# Substitutions in an antibody Fv against a bacterial CdiA-CT RNase A domain

The starting design was an antibody Fv that had no settled position on its target, a bacterial CdiA-CT RNase A domain-containing protein. All structures and effects on binding described here came from prediction, not from laboratory measurement.

Target sequence: MRSRSATYPDHETAQWATQQVVNANEQVIHRWLAQSTRSRLTIEASWPTRSEPVGRVLLQAMMLAGRGSVDVRAARVILRREPTRPHGFTVHATFPVYL

Starting design: VH: EVQLVESGGGLVQPGGSLRLSCAASGFTIKGEKLNWVRQAPGKGLEWVGEIMYYGGYTTTHYAESVKGRFTISRDDSKNSLYLQMNSLKTEDTAVYYCARRQNDDDDDDDDGYYFDPWGQGTTVTVSS VL: DIVMTQTPLSLSVTPGQPASISCKSSQSLVDPNGDFFLNWVLQKPGQSPQRLIYEASNRYSGVPDRFSGSGSGTDFTLKISRVEAEDVGVYYCMQNFEPPTFGQGTKLEIK

The predicted pose of the binder on its target:
């Protein structure tokens, strides 16, 4: 389908985007922790009107054409259930995405 | 060959108790997501509960219909799963299967998506 | 709990003819990665349930290619392109997006 390389430009942007994805999905996270047996949860958010991109993604088609990555304004976060944490989870992975 | 074998089923009166066992062979149950699924006579499958080991802790989850009455436990030294059933009701009459939710070490598939293997089942009859 | 509704509940098919089973969930079973949390399980007469399809469309090893699964969001379909005598049994859809729940089952018979 697609081969992707994705990077945030810096730690500050990564932290901001990750926090925004978590904040935007508070109800989904709450239901997951309370009701689901799944150990991981994938959530995402997008900011299509944001003036600055949150990261870059290398699309397979652009890579094959010898072109660079594209700016994106969305991020995906994978949470992992962690009963020992105050919130019940940790961030397993966070990355910008092309939607 | 991976295998699960249930035992301990029988006839019990309403309000009674029964303990089911599920012995695993061909794999180690530590680190696995182990489940009980039941099937009432002539009816479909109903998930009962799951026990799993995650991050150094054992967690259990139960269907609402059995919560507070059933307890799932595990004995890693005997490679066995247990279902303690208390306050039994006639609607608990069923064949009880144990099943492993496919648990792997792939970071993307840690949850598992399917049950394999299934045991052959053990029959519990709750009747006066 | 996520309610899984199967149709039909019973299906009688002439050998060699196709069969189609529908499964509808009370909420979406697709996550942001596009992964489907929908499985199909077969219980042959007198046997324990056995795996058939995972993630809506992937056949387990050993499952004939006449079985195919498809679906979107809340609507999923299992198809058998040419039914054989060995395909008799009860087919269940199952979700594991939340604590697992099963459809009511579809009994497949040969006429």
């Amino acid at each position: 389908m697609r081969s992707r390389s994705a990077t945030y430009p810096d730690h500050e942007t990564a932290q901001w985007a990750t926090q925004q994805v978590v904040n935007a999905n508070e109800q989904v996270i709450h239901r997951w922790l309370a009701q689901s047996t799944r150990s991981r949860l994938t959530i995402e958010a997008s900011w299509p009107t944001r003036s600055e991109p949150v990261g870059r993604v290398l699309l397979q088609a652009m890579m094959l054409a010898g072109r660079g990555s594209v700016d994106v304004r969305a991020a995906r976060v994978i949470l992992r259930r962690e009963p020992t944490r105050p919130h019940g989870f940790t961030v397993h992975a966070t990355f910008p995405v092309y939607l | 060959e991976v295998q699960l074998v249930e035992s301990g089923g029988g006839l019990v009166q309403p309000g009674g108790s029964l303990r089911l066992s599920c012995a695993a062979s061909g794999f180690t149950i530590k680190g696995e997501k182990l489940n009980w699924v039941r099937q009432a006579p002539g009816k479909g499958l109903e998930w009962v509960g799951e026990i799993m080991y995650y991050g150094g802790y054992t967690t259990t989850h139960y269907a609402e219909s059995v919560k507070g009455r059933f307890t799932i436990s595990r004995d890693d030294s005997k490679n066995s799963l247990y279902l303690q059933m208390n306050s039994l009701k006639t609607e608990d009459t069923a064949v009880y299967y144990c099943a492993r939710r496919q648990n792997d070490d792939d970071d993307d598939d840690d949850d598992g998506y399917y049950f394999d293997p299934w045991g052959q089942g053990t029959t519990v009859t709750v009747s006066s | 709990d996520i309610v899984m509704t199967q149709t039909p509940l019973s299906l009688s098919v002439t050998p060699g003819q196709p069969a189609s089973i529908s499964c509808k969930s009370s909420q979406s079973l697709v996550d942001p990665n596009g992964d489907f949390f929908l499985n199909w399980v077969l219980q042959k007469p007198g046997q324990s349930p056995q795996r058939l399809i995972y993630e809506a469309s992937n056949r387990y090893s050993g499952v004939p290619d006449r079985f195919s699964g498809s679906g979107s969001g809340t609507d999923f379909t299992l198809k058998i392109s040419r039914v054989e005598a060995e395909d008799v049994g009860v087919y269940y859809c199952m979700q594991n997006f939340e604590p697992p729940t099963f459809g009511q089952g579809t009994k497949l018979e040969i006429k």

Residues are numbered sequentially along each chain, and those of the binder are labelled heavy or light. Each trial modified the parent sequence, meaning the best design up to that point.

Trial 1. In the heavy R101F variant, the binder's predicted hold on the target was weaker. A positive side chain in CDR-H3 became an aromatic ring, but neither version docked reliably, so no contact could explain the loss.

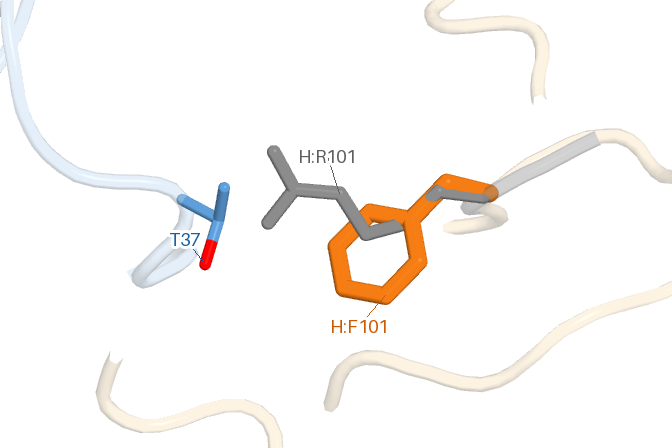
Heavy R101F near target Thr37, with the old binder laid onto the new pose; the old side chain is gray, the new one orange and the target blue. The close-ups each come from a single predicted structure, whose polar contacts are dashed; the description keeps to bonds found in a majority of the models.

Trial 2. Light N33P made the binder stick less tightly in the model. Proline removed a hydrogen-bonding amide from CDR-L1 and would have constrained its backbone. Without a defined placement, the cause remained unclear.

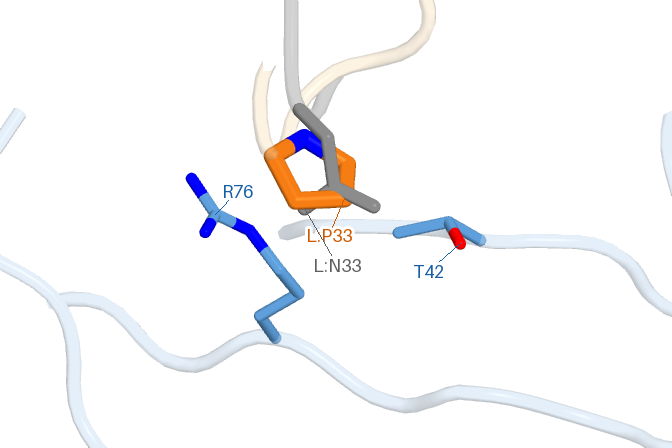
Light N33P with target Thr42 and Arg76.

Trial 3. With the parent sequence as the baseline, light N33D lowered predicted affinity. Aspartate kept the size of asparagine while adding a negative charge. The complex was still too uncertain to interpret.

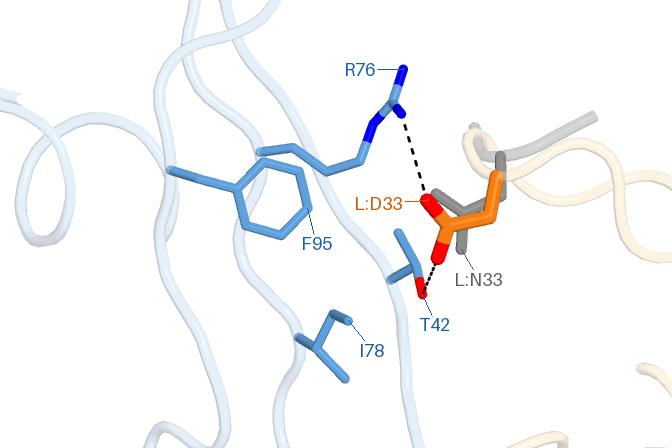
Light N33D with target Thr42, Arg76, Ile78 and Phe95.

Trial 4. The light F97E variant was expected to bind more weakly than the parent sequence. It exchanged a hydrophobic ring in CDR-L3 for a carboxylate, and again no dependable arrangement emerged.

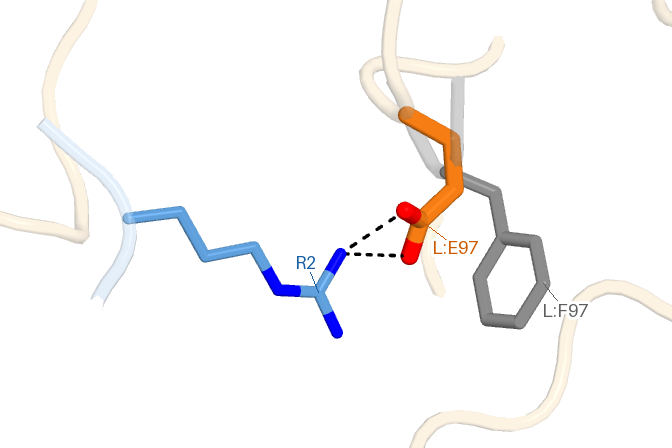
Light F97E near target Arg2, with the old binder laid onto the new pose.

Trial 5. In the light E98L variant, the computed hold on the target was essentially unchanged. Making this acidic CDR-L3 residue hydrophobic did not settle the binder, and the starting design remained the parent sequence.

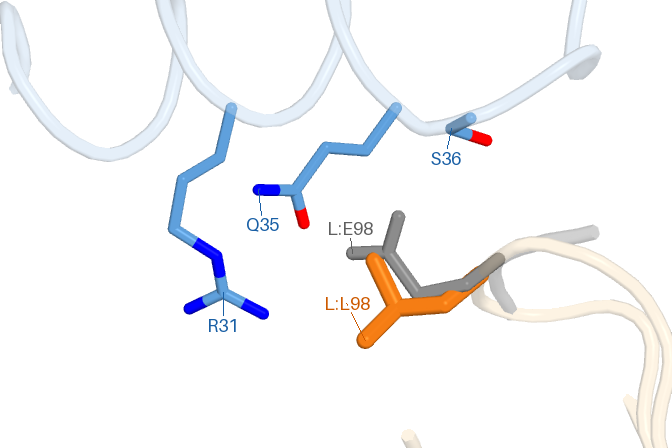
Light E98L with target Arg31, Gln35 and Ser36.

Trial 6. Heavy G55R + Y113E made the modelled binder stick more tightly, and it now took up a defined position. In CDR-H3, heavy Glu113 hydrogen-bonded to Ser39 in a target loop, a natural pairing of carboxylate and hydroxyl. In CDR-H2, heavy Arg55 only grazed target Glu82 and Thr84. The glutamate had the clearer contact, but neither substitution was tested alone, so the gain belonged to the pair. Both were carried forward.

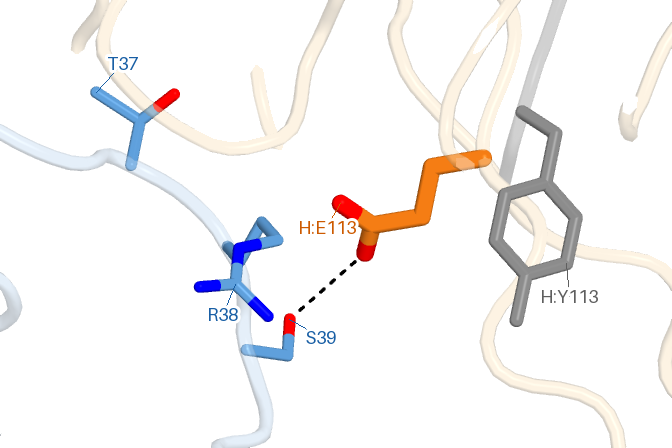
Heavy Y113E with target Thr37, Arg38 and Ser39.

Trial 7. Heavy D111N kept predicted affinity near that of the parent sequence. In CDR-H3, heavy Asp111 had rested against target Arg40 and formed a salt bridge with it, whereas the neutral amide made no lasting contact. A hydrogen bond from light Asn33 to target Thr42 also disappeared. The salt bridge apparently contributed little, as is common when water competes for charged groups. The substitution was not kept.

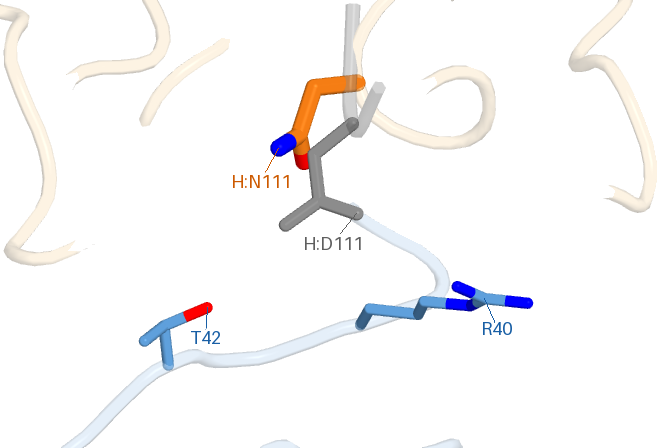
Heavy D111N with target Arg40 and Thr42.

Trial 8. The light D31S + N33W variant was expected to bind far more weakly. In CDR-L1, light Asp31 had only brushed target Thr42, but light Asn33 had hydrogen-bonded to Thr42 and Arg76 on the target's strands. The variant lost its defined placement. Tryptophan may have been too bulky for this polar site, although the loss of the aspartate could also have contributed.

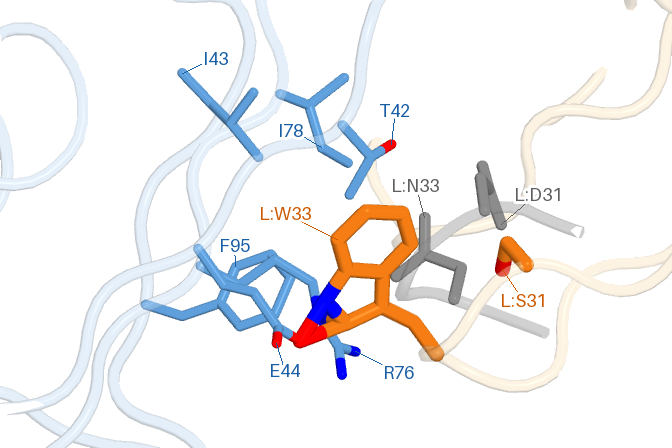
Light D31S + N33W with target residues including Thr42, Glu44, Arg76 and Ile78.

Trial 9. In the heavy K33R variant, the predicted hold on the target was stronger. The CDR-H1 lysine had hydrogen-bonded to target Ser39. Arginine kept that bond and added one to the backbone of target Thr37, and its ability to donate several bonds plausibly outweighed the nearby like charge of target Arg81. The binder also shifted: heavy His61 met target Ser36 and heavy Asp111 paired with target Arg80, while heavy Tyr54 left target Glu82. The substitution joined the parent sequence.

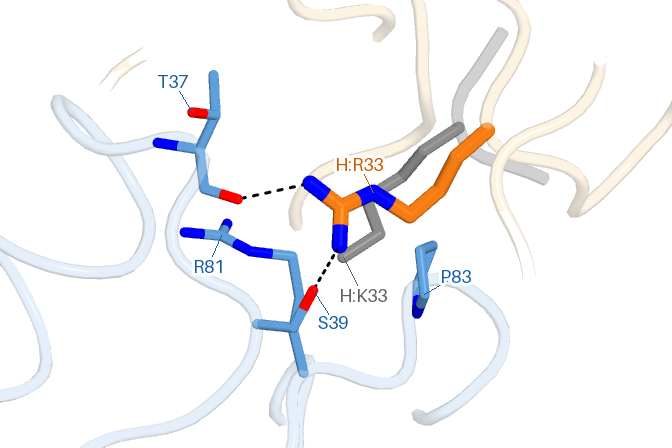
Heavy K33R with target Thr37, Ser39, Arg81 and Pro83, the old binder laid onto the new pose.

Trial 10. Light N33D, tried on this new parent sequence, made the binder stick far less tightly in the model. Light Asn33 had lain against target Thr42, Arg76 and Ile78, hydrogen-bonding to the arginine. Although aspartate might seem a good partner for arginine, the variant no longer docked reliably. Burying a charge beside target Ile78 may have been costly in this arrangement.

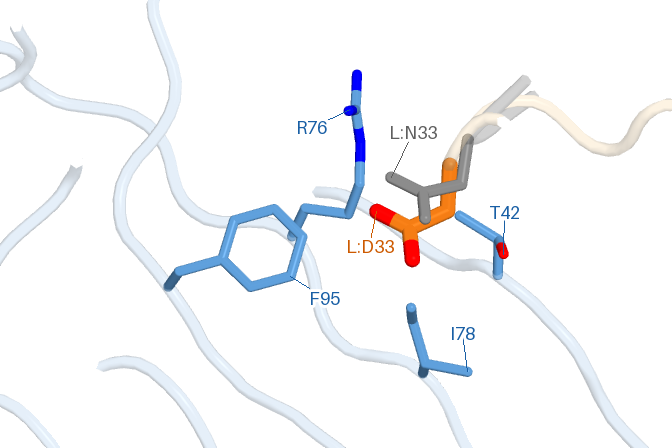
Light N33D with target Thr42, Arg76, Ile78 and Phe95, the variant laid onto the earlier design's pose.

Trial 11. Relative to the parent sequence, light E98D lowered computed affinity. Light Glu98 had hydrogen-bonded through its backbone to target Thr37, whereas the shorter aspartate only skimmed target Ser36 and Thr37. Heavy Arg101 gained a bond to target Thr37, but heavy Arg33 lost its bond to target Ser39. Since charge was conserved, side-chain length or loop shape was the likelier cause.

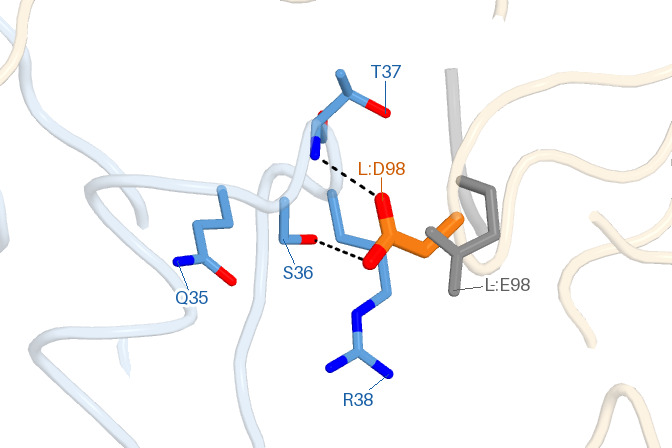
Light E98D with target Gln35, Ser36, Thr37 and Arg38.

Trial 12. The light F97M variant was expected to bind much more weakly than the parent sequence. Light Phe97 had pressed against target Arg38, and with methionine the binder had no clear position. A flat aromatic face suits arginine's guanidinium group, which suggested that hydrophobicity alone was insufficient here.

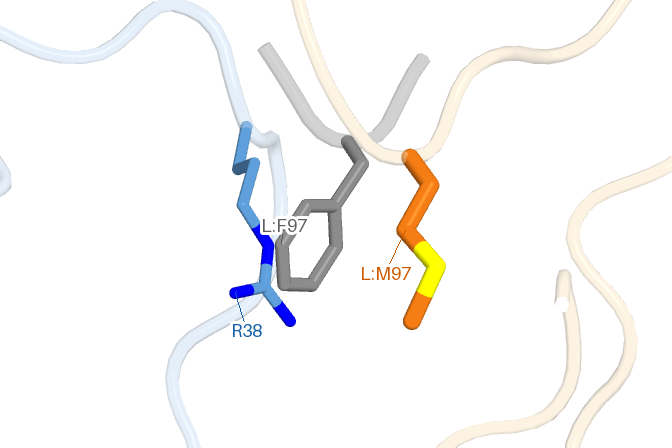
Light F97M with target Arg38.

Trial 13. In the heavy D105S + light F97T variant, the modelled hold was far weaker, and the placement became uncertain. Heavy Asp105 in CDR-H3 had made no persistent contact, whereas threonine removed the ring that lay against target Arg38. The result agreed with trial 12, although the two substitutions were not separated.

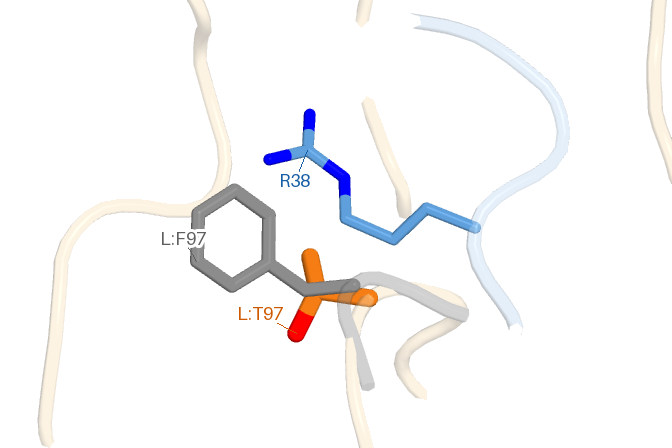
Light F97T with target Arg38.

Trial 14. Light N96L was predicted to make the binder stick far less tightly. This CDR-L3 asparagine had made only marginal contact with target Arg38, yet leucine left no reliable docking. Direct contacts did not explain so large a loss; the amide may have helped shape its own loop.

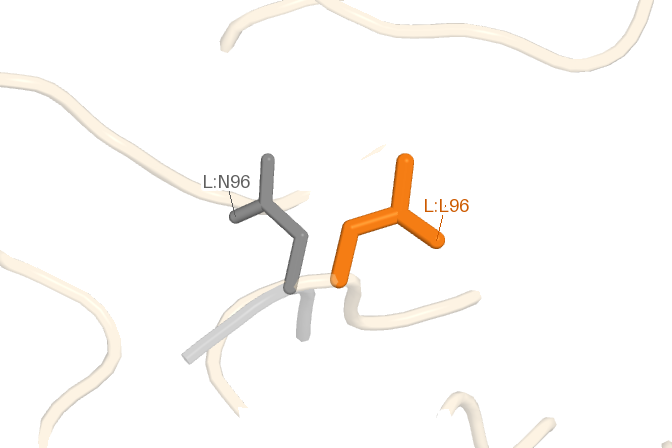
Light N96L, with no target residue close enough to be drawn.

Trial 15. Against the parent sequence, heavy N103D sharply lowered predicted affinity. The CDR-H3 asparagine had lightly touched target Ser39 and Arg80, and aspartate grazed only the serine. Elsewhere, contacts with target Thr37 increased, but heavy Arg33 lost target Ser39, heavy His61 lost target Ser36 and heavy Asp111 lost target Arg80. Another negative charge may have disturbed this already acidic loop.

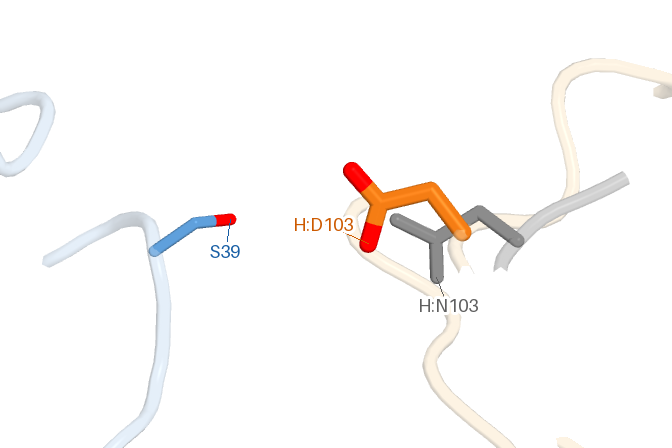
Heavy N103D near target Ser39, with the old binder laid onto the new pose.

Trial 16. The light P99F variant was expected to bind more tightly. In CDR-L3, proline had scarcely reached target Thr37. Phenylalanine lay across target Gln35, Ser36 and Thr37, where a helix gives way to a loop, and formed a backbone-to-backbone hydrogen bond with Gln35. Both the larger surface and the backbone NH, which proline lacks, could have helped. As the binder shifted, heavy Arg33 traded its bond with target Ser39 for another to Thr37 and escaped the like charge of Arg81, while heavy Tyr54 regained target Glu82. The substitution was carried forward.

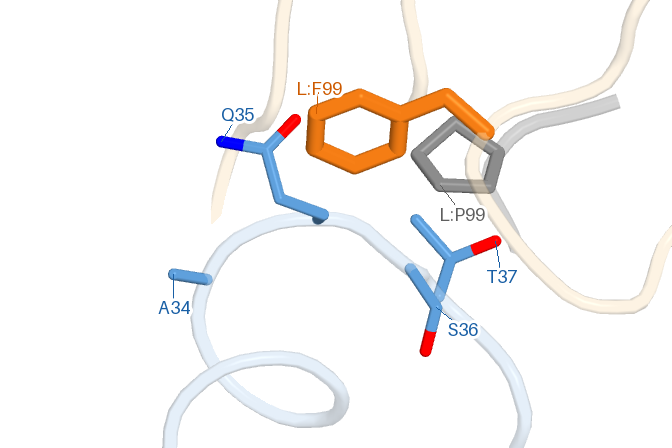
Light P99F with target Ala34, Gln35, Ser36 and Thr37, the old binder laid onto the new pose.

Trial 17. With light N33D on the updated parent sequence, the computed hold was about the same. Aspartate kept the contacts with target Thr42 and replaced the hydrogen bond to target Arg76 with a salt bridge. Elsewhere, salt bridges formed with target Glu82 and Arg40, while hydrogen bonds to target Ser39 and Arg76 were lost. The contrast with trials 3 and 10 suggested that tolerance of this charge depended on how the binder sat. Asparagine was retained.

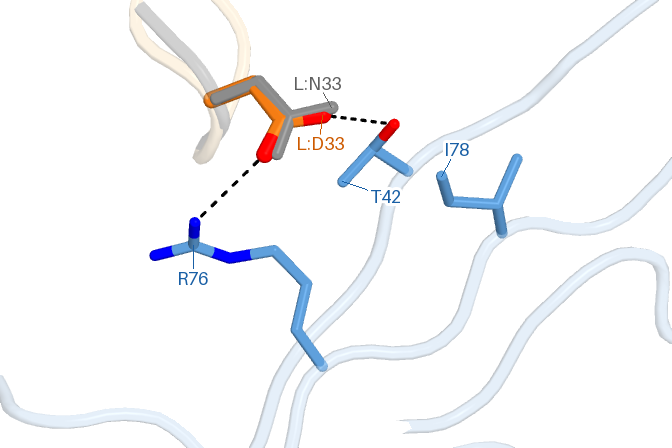
Light N33D with target Thr42, Arg76 and Ile78.

Trial 18. Heavy R33F + light F99P made the modelled binder stick far less tightly, leaving it without a settled position. Phenylalanine could not supply the hydrogen bonds of heavy Arg33 to target Thr37, and proline removed the ring and backbone NH that light Phe99 had presented around target Gln35. The share of each substitution in the loss was unknown.

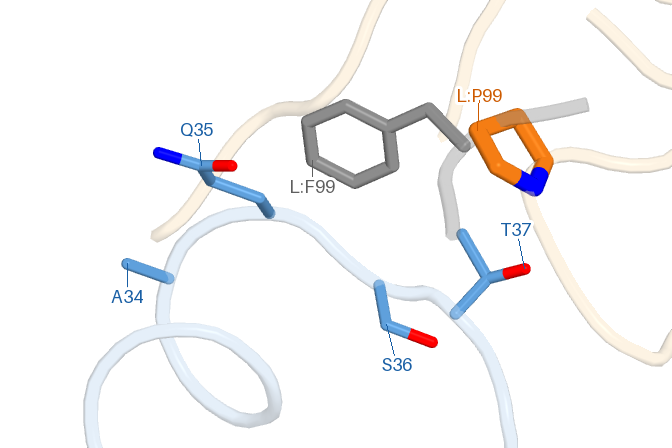
Light F99P with target Ala34, Gln35, Ser36 and Thr37.

The best design was that of trial 16, which combined heavy K33R + G55R + Y113E with light P99F. It had a well-defined modelled interface and was predicted to bind far better than the starting design.

Final design: VH: EVQLVESGGGLVQPGGSLRLSCAASGFTIKGERLNWVRQAPGKGLEWVGEIMYYRGYTTTHYAESVKGRFTISRDDSKNSLYLQMNSLKTEDTAVYYCARRQNDDDDDDDDGEYFDPWGQGTTVTVSS VL: DIVMTQTPLSLSVTPGQPASISCKSSQSLVDPNGDFFLNWVLQKPGQSPQRLIYEASNRYSGVPDRFSGSGSGTDFTLKISRVEAEDVGVYYCMQNFEFPTFGQGTKLEIK

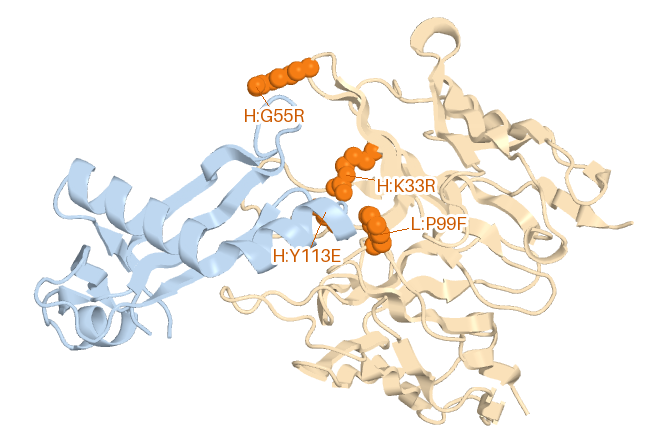
The final complex, with the target pale blue, the binder pale orange and the side chains that differ from the start as orange spheres.

The predictions favored a binder centered on the target stretch from Gln35 to Ser39. On the heavy chain, this called for hydrogen-bonding side chains: Arg33 and Arg101 for target Thr37, and Asn103 and Glu113 (introduced together with Arg55) for target Ser39. On the light chain, it called for aromatic rings: Phe97 against target Arg38 and Phe99 over target Gln35 to Thr37, with Glu98 between them reaching target Arg31. At the margins, light Asn33 offered a small polar group to target Thr42 and Arg76, heavy Tyr54 and Tyr57 covered target Glu82 to Thr84, and heavy Asp107 paired with target Arg40, although those three heavy positions were never varied.

The predictions disfavored removing the ring at light 97, shortening light Glu98, placing leucine at light 96 and putting proline at light 33, where tryptophan also fared badly as part of a pair. Despite the target's many arginines, extra negative charge was no general remedy: aspartate was very costly at heavy 103 and at best neutral at light 33.